The target is an Hpt domain-containing protein from Eubacteriales; Hpt domains relay phosphoryl groups between signalling proteins. The binder is a nanobody, a single antibody domain that reaches its target mainly through three loops, CDR1, CDR2 and CDR3. Both chains are numbered sequentially from their first residue.

Target sequence: MSLYKFYRAIDGDFEAACRRFYNENMLQKFLIRFLDEPCCAELNDALGRHDRDAAIKAVHTLTGQARSFGFIRLEKKSAALLQALRGNRDEEITELRYEVTAEYIGIVQAIRSLASELGIFM

Starting binder sequence: QVQLVESGGGLVQAGGSLTLSCVASGRTVSELDFGWFRQAPGKEREFVAAILADGSLTNYADSVKGRFTISRDDAKNTVYLQMNSLKPEETAVYYCAALETFFPSDYPEDYYYWGQGTQVTVSS

Predicted complex (target, then binder):
């Protein structure tokens, strides 16, 4: 099962995501749409310009996306980054930014592999 | 930058119906995902219903499925909650909430914009 394999690869919560999106077909549709979400790019752009308020908004949104899709590791890391930003803890922000970006890239790559297996061109 | 104003609350007898409205300003409803939440006295805010920006997905709390309907009218920049067969335990302040993402959420902490709330009282 392509979705089961995807969620195993990212150590995610497949059952919770399936419940939130009603069924596997809807979950697949919204996973593909997740590739178009700008939150991680907006987060990194905001951090590069030292815009703390924009960074907080972007990572808050990313945390909610991760929670809804069952991206357990991304949710944990992005929630931690949100708290570090609210607390102005610069060393934590630098480390967590890297961890969030790495996890996001891994999820995006896994979604692209899923799309390829389903015959969806992007 | 987004403002949400709820209306349509009031007193209704059990078994009755009520339509809540949420008028958005600052952004169009087609740019936002919307949720309805409610909070009874002494209880935590709980999820009622959600609708995506493009209307492609709606989601409901189990307790209201089949009785409540969330919808939107892009021309009036308004989101609605139609509530049928109301029960006394549904007495609460009902809140409209919005976020700029492209997927539904039933968690209040995910929502970025909030209205002031409208009181619904269901008498037995």
């Amino acid at each position: 099962m392509s979705l089961y394999k995807f969620y195993r690869a990212i150590d995610g919560d497949f059952e919770a995501a399936c419940r939130r999106f009603y069924n596997e077909n809807m979950l697949q549709k919204f996973l593909i749409r997740f590739l178009d979400e700008p939150c991680c790019a907006e987060l990194n752009d905001a951090l590069g310009r030292h815009d703390r308020d924009a960074a907080i908004k972007a990572v808050h949104t990313l945390t909610g996306q991760a929670r809804s899709f069952g991206f357990i590791r991304l949710e944990k890391k992005s929630a931690a980054l949100l708290q570090a930003l609210r607390g102005n803890r610069d060393e934590e922000i630098t480390e967590l930014r890297y961890e969030v970006t790495a996890e996001y890239i891994g999820i995006v790559q896994a979604i692209r592999s899923l799309a390829s297996e389903l015959g969806i061109f992007m | 930058q987004v403002q949400l104003v709820e209306s349509g609350g009031g007193l209704v007898q059990a078994g009755g119906s009520l339509t809540l409205s949420c008028v958005a300003s600052g952004r169009t409803v087609s740019e936002l995902d919307f949720g309805w939440f409610r909070q009874a006295p002494g209880k935590e805010r709980e999820f009622v219903a959600a609708i995506l920006a493009d209307g492609s997905l709606t989601n409901y709390a189990d307790s209201v499925k089949g009785r409540f309907t969330i919808s939107r009218d892009d021309a009036k920049n308004t989101v609605y909650l139609q509530m049928n067969s109301l029960k006394p335990e549904e007495t609460a302040v009902y809140y409209c909430a919005a976020l700029e993402t492209f997927f539904p959420s039933d968690y209040p902490e995910d929502y970025y914009y909030w209205g002031q709330g409208t009181q619904v009282t269901v008498s037995s």

Every structure and every binding change described here is a computer model's prediction; none was observed in an experiment.

In the starting model, the nanobody lay across a mostly helical face of the target. CDR2 covered one end. The binder's L52 and L57 rested on a nonpolar patch made by the target's Y22, M26 and F30, while D54 formed a salt bridge with the target's R33. N59 hydrogen-bonded to Y22, and so did the backbone of T58.

CDR3 covered the rest. F102 sat against the target's R33 and E37, and F103 against F21, Q65 and F69. P104 touched F21. Y107 reached R20 and R67, and D110 paired with R67. Near the end of the loop, E100 and Y113 both engaged the target's K57, and Y112 lay over K57 and H60. This design was the first template, the version against which each mutant was compared.

### Mutant 1: positions 104 and 105

The first mutant combined P to F at position 104 with S to V at position 105. On the matter of this pair, binding was predicted to suffer. In the template, P104 packed against the target's F21 and its backbone hydrogen-bonded to S68, while S105 only grazed S68. The model could not place the mutant reliably, so its new contacts cannot be read. One possible reason is size: phenylalanine is much bulkier than the compact proline it replaced. The template stayed as it was.

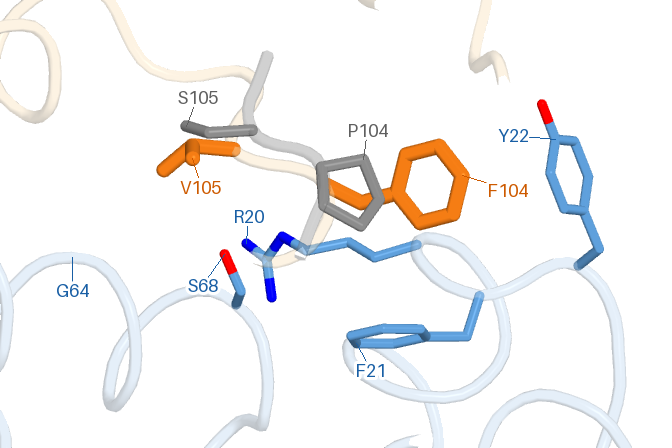
P to F at position 104 and S to V at position 105, with the old side chains in gray, the new ones in orange and target residues R20, F21, Y22, G64 and S68 in blue. Here and below, any dashes link polar atoms that lie close in one sampled model; the description keeps to bonds found in a majority of the models.

### Mutant 2: positions 105 and 111

Next came S to Y at position 105 with Y to F at position 111. The interaction between the target and this variant was predicted to suffer. Both positions were at the edge of the contact: S105 lightly touched the target's S68, and Y111 lightly touched H60. The modelled complex did not settle into a dependable arrangement. A large tyrosine in place of a small serine may have crowded the loop, but such slight starting contacts explain little. Neither change was kept.

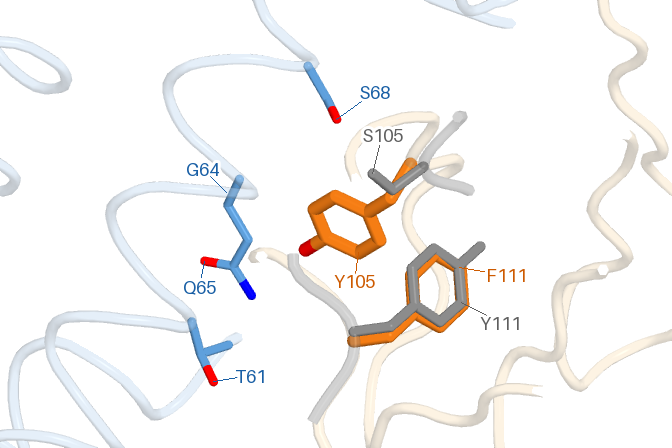
S to Y at position 105 and Y to F at position 111, shown near target residues T61, G64, Q65 and S68.

### Mutant 3: positions 54 and 57

This mutant carried D to I at position 54 and L to I at position 57, both in CDR2. If tested, it should come out behind the template, according to the model. D54 had held the target's R33 in a salt bridge, and L57 had packed against Y22, M26 and F30. No trustworthy placement emerged for the mutant. Isoleucine has no charge to offer R33, so losing the acid is a likely contributor. With both positions changed at once, the result does not show what the isoleucine at 57 did by itself. The template was unchanged.

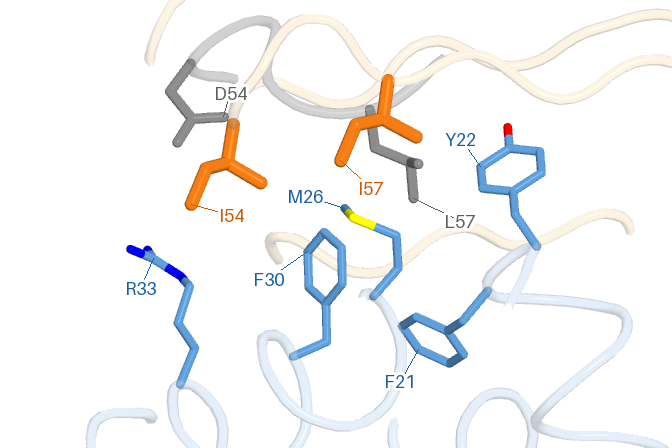
D to I at position 54 and L to I at position 57, shown with target residues F21, Y22, M26, F30 and R33.

### Mutant 4: positions 59 and 110

Here N to Y at position 59 was paired with D to L at position 110. Adding these changes to the binder should make binding weaker, the model indicated. N59 had hydrogen-bonded to the target's Y22 and packed against it. D110 had lain against G64 and formed a salt bridge with R67. The mutant's pose was too uncertain to show what replaced those contacts. Leucine cannot pair with a positively charged arginine, which may account for part of the loss. The pair was set aside.

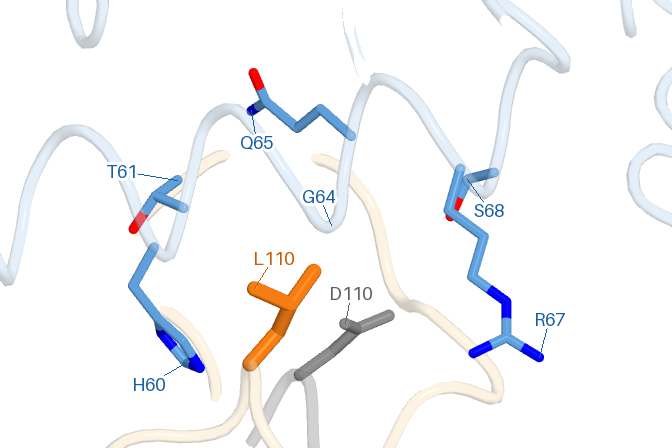
D to L at position 110, shown with target residues H60, T61, G64, Q65, R67 and S68.

### Mutant 5: positions 54 and 107

The changes were D to R at position 54 and Y to H at position 107. In this variant, the binder's hold on the target was predicted to be weaker. D54 was the salt-bridge partner of the target's R33, while Y107 hydrogen-bonded to R20 and packed against R67. Again the model gave no reliable picture of the new interface. Arginine at 54 would set positive charge against positive charge at R33, a plausible source of repulsion. The template carried on without either change.

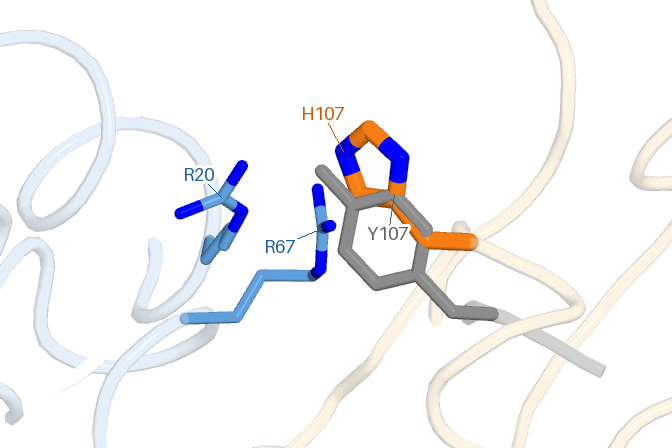
Y to H at position 107, shown with target residues R20 and R67.

### Mutant 6: positions 102 and 112

Two aromatic residues of CDR3 were replaced: F to V at position 102 and Y to R at position 112. Engagement of the target by this variant waned in the prediction. F102 had packed against the target's R33 and E37, and Y112 against K57 and H60. The altered complex could not be modelled with confidence. Both replacements gave up an aromatic ring that had covered target side chains, and that shared loss may explain the result. Both original residues remained.

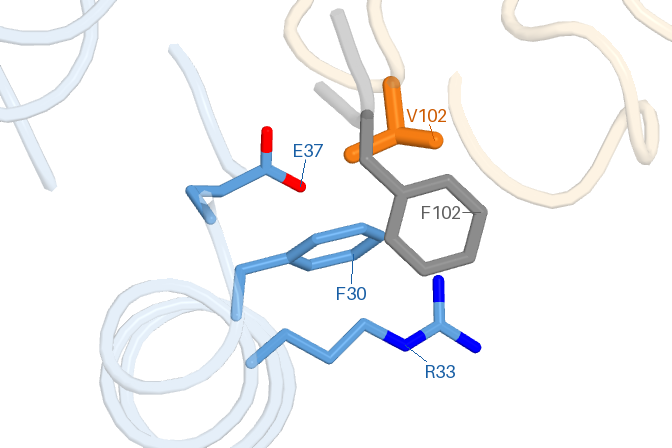
F to V at position 102, shown with target residues F30, R33 and E37.

### Mutant 7: positions 102 and 111

Position 102 was tried again, now as F to M, together with Y to L at position 111. On the matter of these changes, binding was predicted to suffer. F102 still packed against R33 and E37 in the template, and Y111 still made only slight contact with H60. The mutant had no well-defined predicted pose. Methionine is nonpolar and fairly long but lacks a flat ring, so the aromatic surface of F102 may matter here. The template was retained.

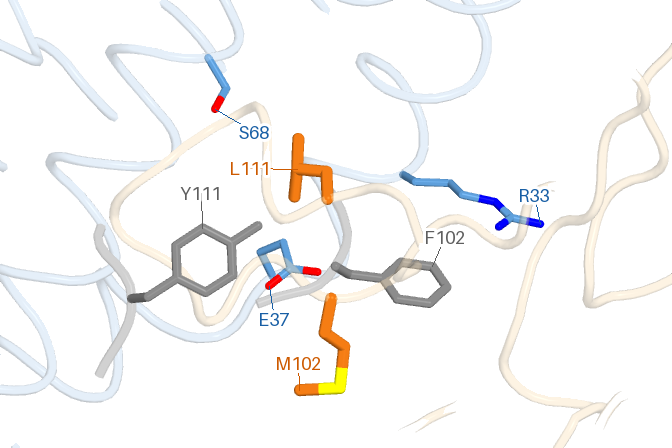
F to M at position 102 and Y to L at position 111, shown with target residues R33, E37 and S68.

### Mutant 8: positions 53 and 101

This mutant joined A to R at position 53 in CDR2 with T to G at position 101 in CDR3. The interaction between the target and this variant was predicted to benefit. Position 53 had no lasting target contact before or after. T101 had brushed E37, T61 and Q65; as glycine, its backbone hydrogen-bonded to Q65. There were costs too, since F103 lost its packing against F21 and Y107 its hydrogen bond to R20. Glycine's lack of a side chain may have let the backbone come closer to Q65, though the arginine's share is unknown. Both changes entered the template, which now carried R53 and G101.

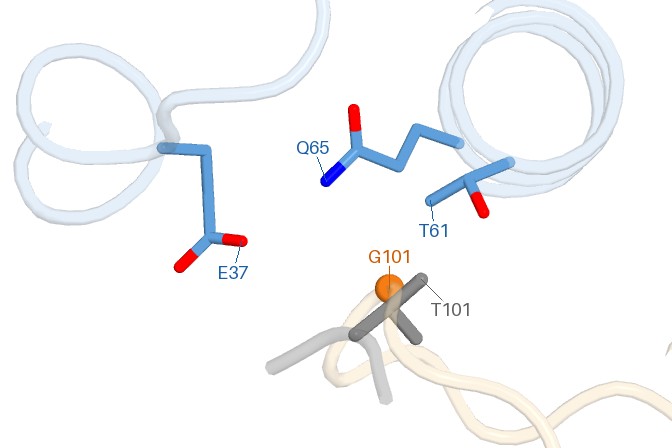
T to G at position 101, shown with target residues E37, T61 and Q65.

### Mutant 9: positions 101 and 107

On the new template, G to S at position 101 was combined with Y to L at position 107. If tested, this mutant should come out behind the template, by the model's reckoning. G101 had been making its backbone hydrogen bond to the target's Q65, and Y107 had been packing against R67. Neither contact could be followed, because the mutant's placement was unreliable. Serine restricts the backbone more than glycine does, which may have disturbed the loop. R53, G101 and Y107 all stayed.

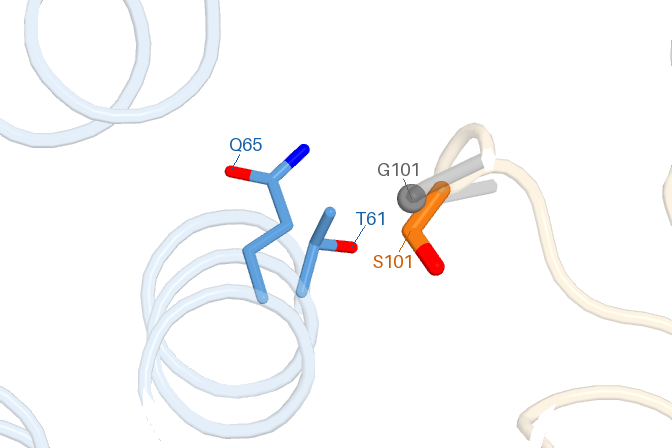
G to S at position 101, shown with target residues T61 and Q65.

### Mutant 10: positions 27 and 57

The next pair was R to Y at position 27, in CDR1, and L to F at position 57. Adding these changes to the binder should make binding no different, the model suggested. R27 had sat near the target's K57, positive beside positive; the tyrosine removed that clash but made no lasting contact. L57 had been touching only Y22 in this template, whereas F57 reached Y22, M26 and F30. The binder's E100 also gained packing against K57. These contacts look favorable, and they do not explain why the prediction failed to improve. The template was not updated.

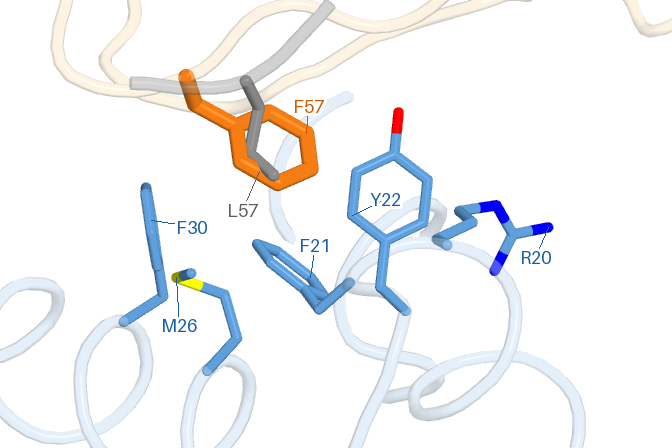
L to F at position 57, shown with target residues R20, F21, Y22, M26 and F30.

### Mutant 11: positions 52 and 103

L to F at position 52 was tested with F to Y at position 103. In this variant, the binder's hold on the target was predicted to be weaker. This time the contacts could be read. F52 kept L52's packing against F30 and added R33. Y103 gave up G64 and Q65, kept S68, and moved onto R20 and F21. Elsewhere R53 gained a salt bridge with the target's E37, but G101 lost its bond to Q65, P104 left F21, and E100 came near E42, a like charge. The losses in CDR3 may have outweighed the gains. Both changes were dropped.

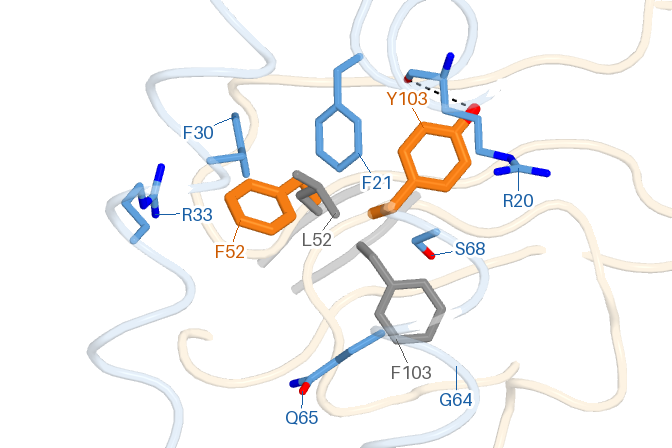
L to F at position 52 and F to Y at position 103, shown with target residues R20, F21, F30, R33, G64, Q65 and S68.

### Mutant 12: positions 104 and 110

This mutant carried P to Q at position 104 and D to E at position 110. Engagement of the target by the variant waned in the prediction. P104 had packed against F21, and D110 had formed its salt bridge with R67. The model found no arrangement it could support firmly. Glutamate keeps the negative charge, so charge alone does not explain the result; glutamine's polar side chain may have suited nonpolar F21 poorly. P104 and D110 were left in place.

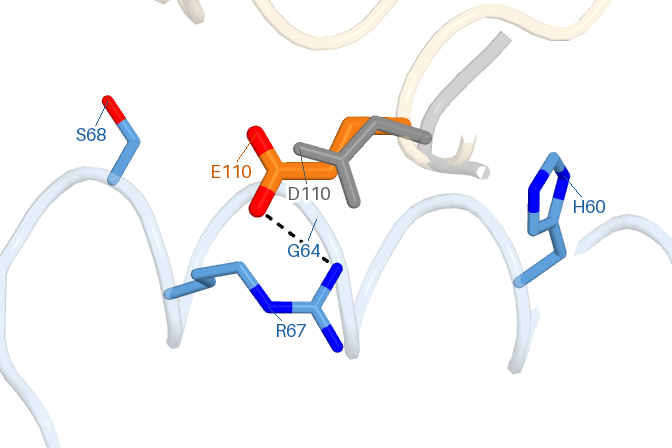
D to E at position 110, shown with target residues H60, G64, R67 and S68.

### Mutant 13: positions 103 and 111

F to M at position 103 was paired with Y to F at position 111. On the matter of these changes, binding was predicted to be unaffected. M103 touched the same residues as F103 had: G64, Q65 and S68. F111, like Y111, made only light contact with H60. The salt bridge between D54 and the target's R33 disappeared from the model, yet the overall prediction held level. Methionine is also large and nonpolar, which may be why it could stand in for phenylalanine. The template kept its original residues.

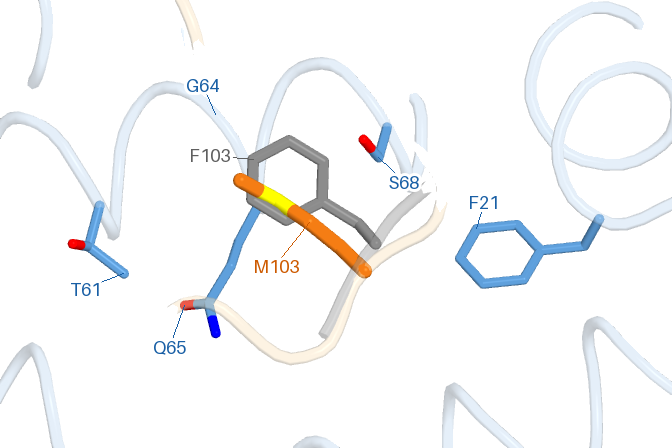
F to M at position 103, shown with target residues F21, T61, G64, Q65 and S68.

### Mutant 14: positions 52 and 57

Both nonpolar CDR2 positions changed here, L to E at position 52 and L to V at position 57. The interaction between the target and this variant was predicted to suffer badly. L52 had packed against F30 and L57 against Y22. The mutant complex had no dependable pose. A charged glutamate is a poor match for the nonpolar ring of F30, a likely contributor, although valine's smaller size could also have mattered. Neither change was adopted.

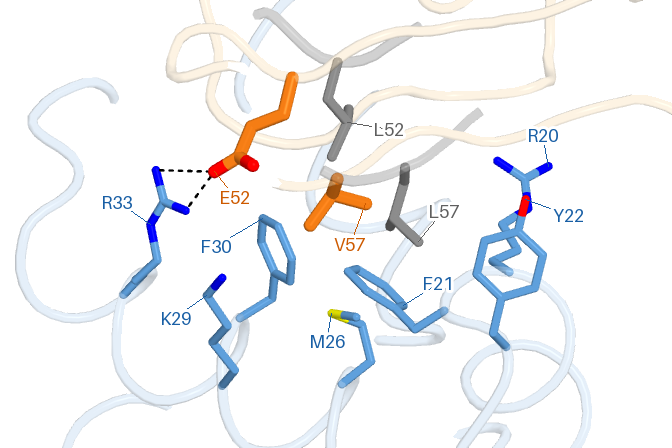
L to E at position 52 and L to V at position 57, shown with target residues R20, F21, Y22, M26, K29, F30 and R33.

### Mutant 15: positions 101 and 112

G to S at position 101 returned, now with Y to D at position 112. If tested, this mutant should come out behind the template, the model predicted. The template's G101 held Q65 through its backbone, and Y112 covered K57 and H60. What the mutant did instead could not be determined from its uncertain model. Aspartate could in principle attract K57, but it lacks tyrosine's broad ring, and that lost surface may have counted for more. G101 and Y112 stayed.

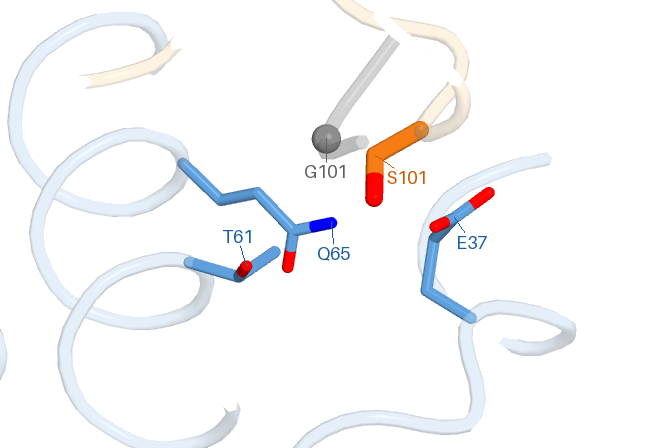
G to S at position 101, shown with target residues E37, T61 and Q65.

### Mutant 16: positions 55 and 57

This mutant put a large aromatic residue into CDR2, G to W at position 55, alongside L to I at position 57. Adding these changes to the binder should make binding much tighter, according to the model. G55 had made no lasting contact; W55 packed against M26, K29, F30 and R33. I57 touched Y22, M26 and F30, where L57 had touched only Y22. E100 gained packing against K57, and the backbone of F102 hydrogen-bonded to E37.

Some contacts went the other way. The backbone bonds from T58 to Y22 and from G101 to Q65 were lost, F103 left S68, and R53 came close to R33, a like charge. The large new nonpolar surface probably outweighed these, but the two changes were not separated. W55 and I57 joined R53 and G101 in the template.

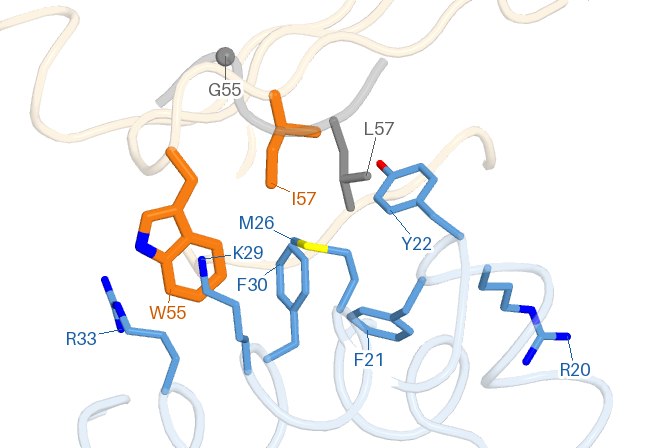
G to W at position 55 and L to I at position 57, shown with target residues R20, F21, Y22, M26, K29, F30 and R33.

### Mutant 17: positions 54 and 107

Two glutamates were introduced, D to E at position 54 and Y to E at position 107. In this variant, the binder's hold on the target was predicted to be stronger. E54 kept the salt bridge with R33. E107 made no lasting contact, whereas Y107 had packed against R67. Nearby, F103 regained S68 and P104 gained Y22, while P104's backbone lost its bond to S68. These modest shifts do not fully explain the gain, and neither glutamate can be credited alone. Both became part of the template.

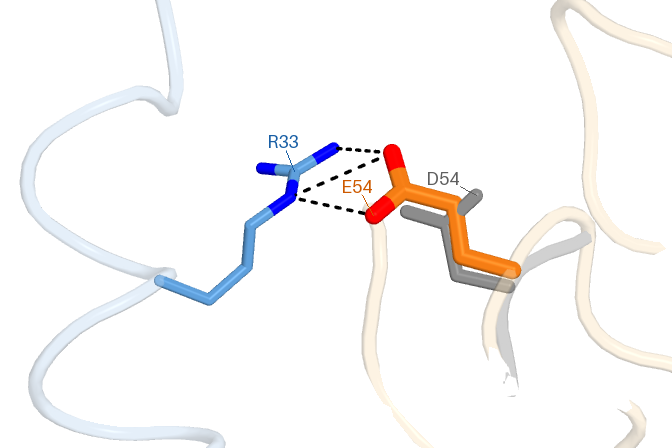
D to E at position 54, shown with target residue R33.

### Mutant 18: positions 105 and 112

S to V at position 105 was combined with Y to F at position 112. Engagement of the target by this variant waned sharply in the prediction. S105 had no lasting contact to lose, while Y112 packed against K57 and H60. The mutant's own placement was unreliable. Phenylalanine keeps the ring and lacks only the hydroxyl, for which no hydrogen bond to the target had been seen, so the contacts do not explain so large a drop. The template kept S105 and Y112.

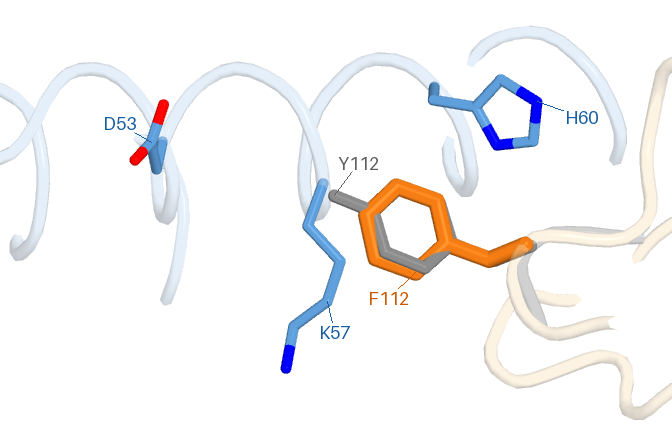
Y to F at position 112, with the variant laid onto the earlier design's pose, near target residues D53, K57 and H60.

### The final design

The best design was the template left by mutant 17. It differs from the start by R53, E54, W55, I57, G101 and E107, and is predicted to bind far better.

Final binder sequence: QVQLVESGGGLVQAGGSLTLSCVASGRTVSELDFGWFRQAPGKEREFVAAILREWSITNYADSVKGRFTISRDDAKNTVYLQMNSLKPEETAVYYCAALEGFFPSDEPEDYYYWGQGTQVTVSS

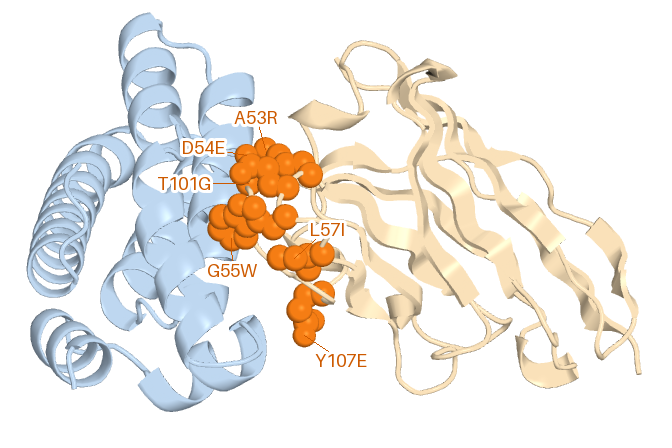
The whole final complex, with the target in pale blue, the binder in pale orange, and the side chains that differ from the start as orange spheres.

### What this target wants from a binder

The predictions favor a nonpolar CDR2 surface over the target's Y22, M26, F30 and the neighboring R33. In the final model, L52, W55 and I57 supply it. Position 55 rewarded a large aromatic residue, though only in company with I57. At 57, isoleucine appeared in both a losing and a winning pair, so its value depends on its surroundings or partner. At 52, both phenylalanine and glutamate came in losing pairs, with the charged one falling much further.

Position 54 should carry an acid facing R33: aspartate and glutamate both made that salt bridge, while pairs with isoleucine or arginine there lost.

In CDR3, the predictions favor keeping F102 against F30 and R33, since valine and methionine each came in losing pairs. F103 needs a large nonpolar side chain near F21, G64, Q65 and S68; methionine was tolerated. P104 beside F21, D110 opposite R67, and Y112 over K57 and H60 are best left alone, because every pair that altered them lost. E100 and Y113, which both engage K57, and E109, whose backbone bonds to H60, were never varied, so their importance is inferred only from their contacts.

Glycine at 101 is favored over serine, although its bond to Q65 proved dispensable. Glutamate at 107 came with a gain, but without a contact to explain it. The main things to avoid are positive charge facing R33, charge against F30, and the loss of aromatic surface at 102 or 112.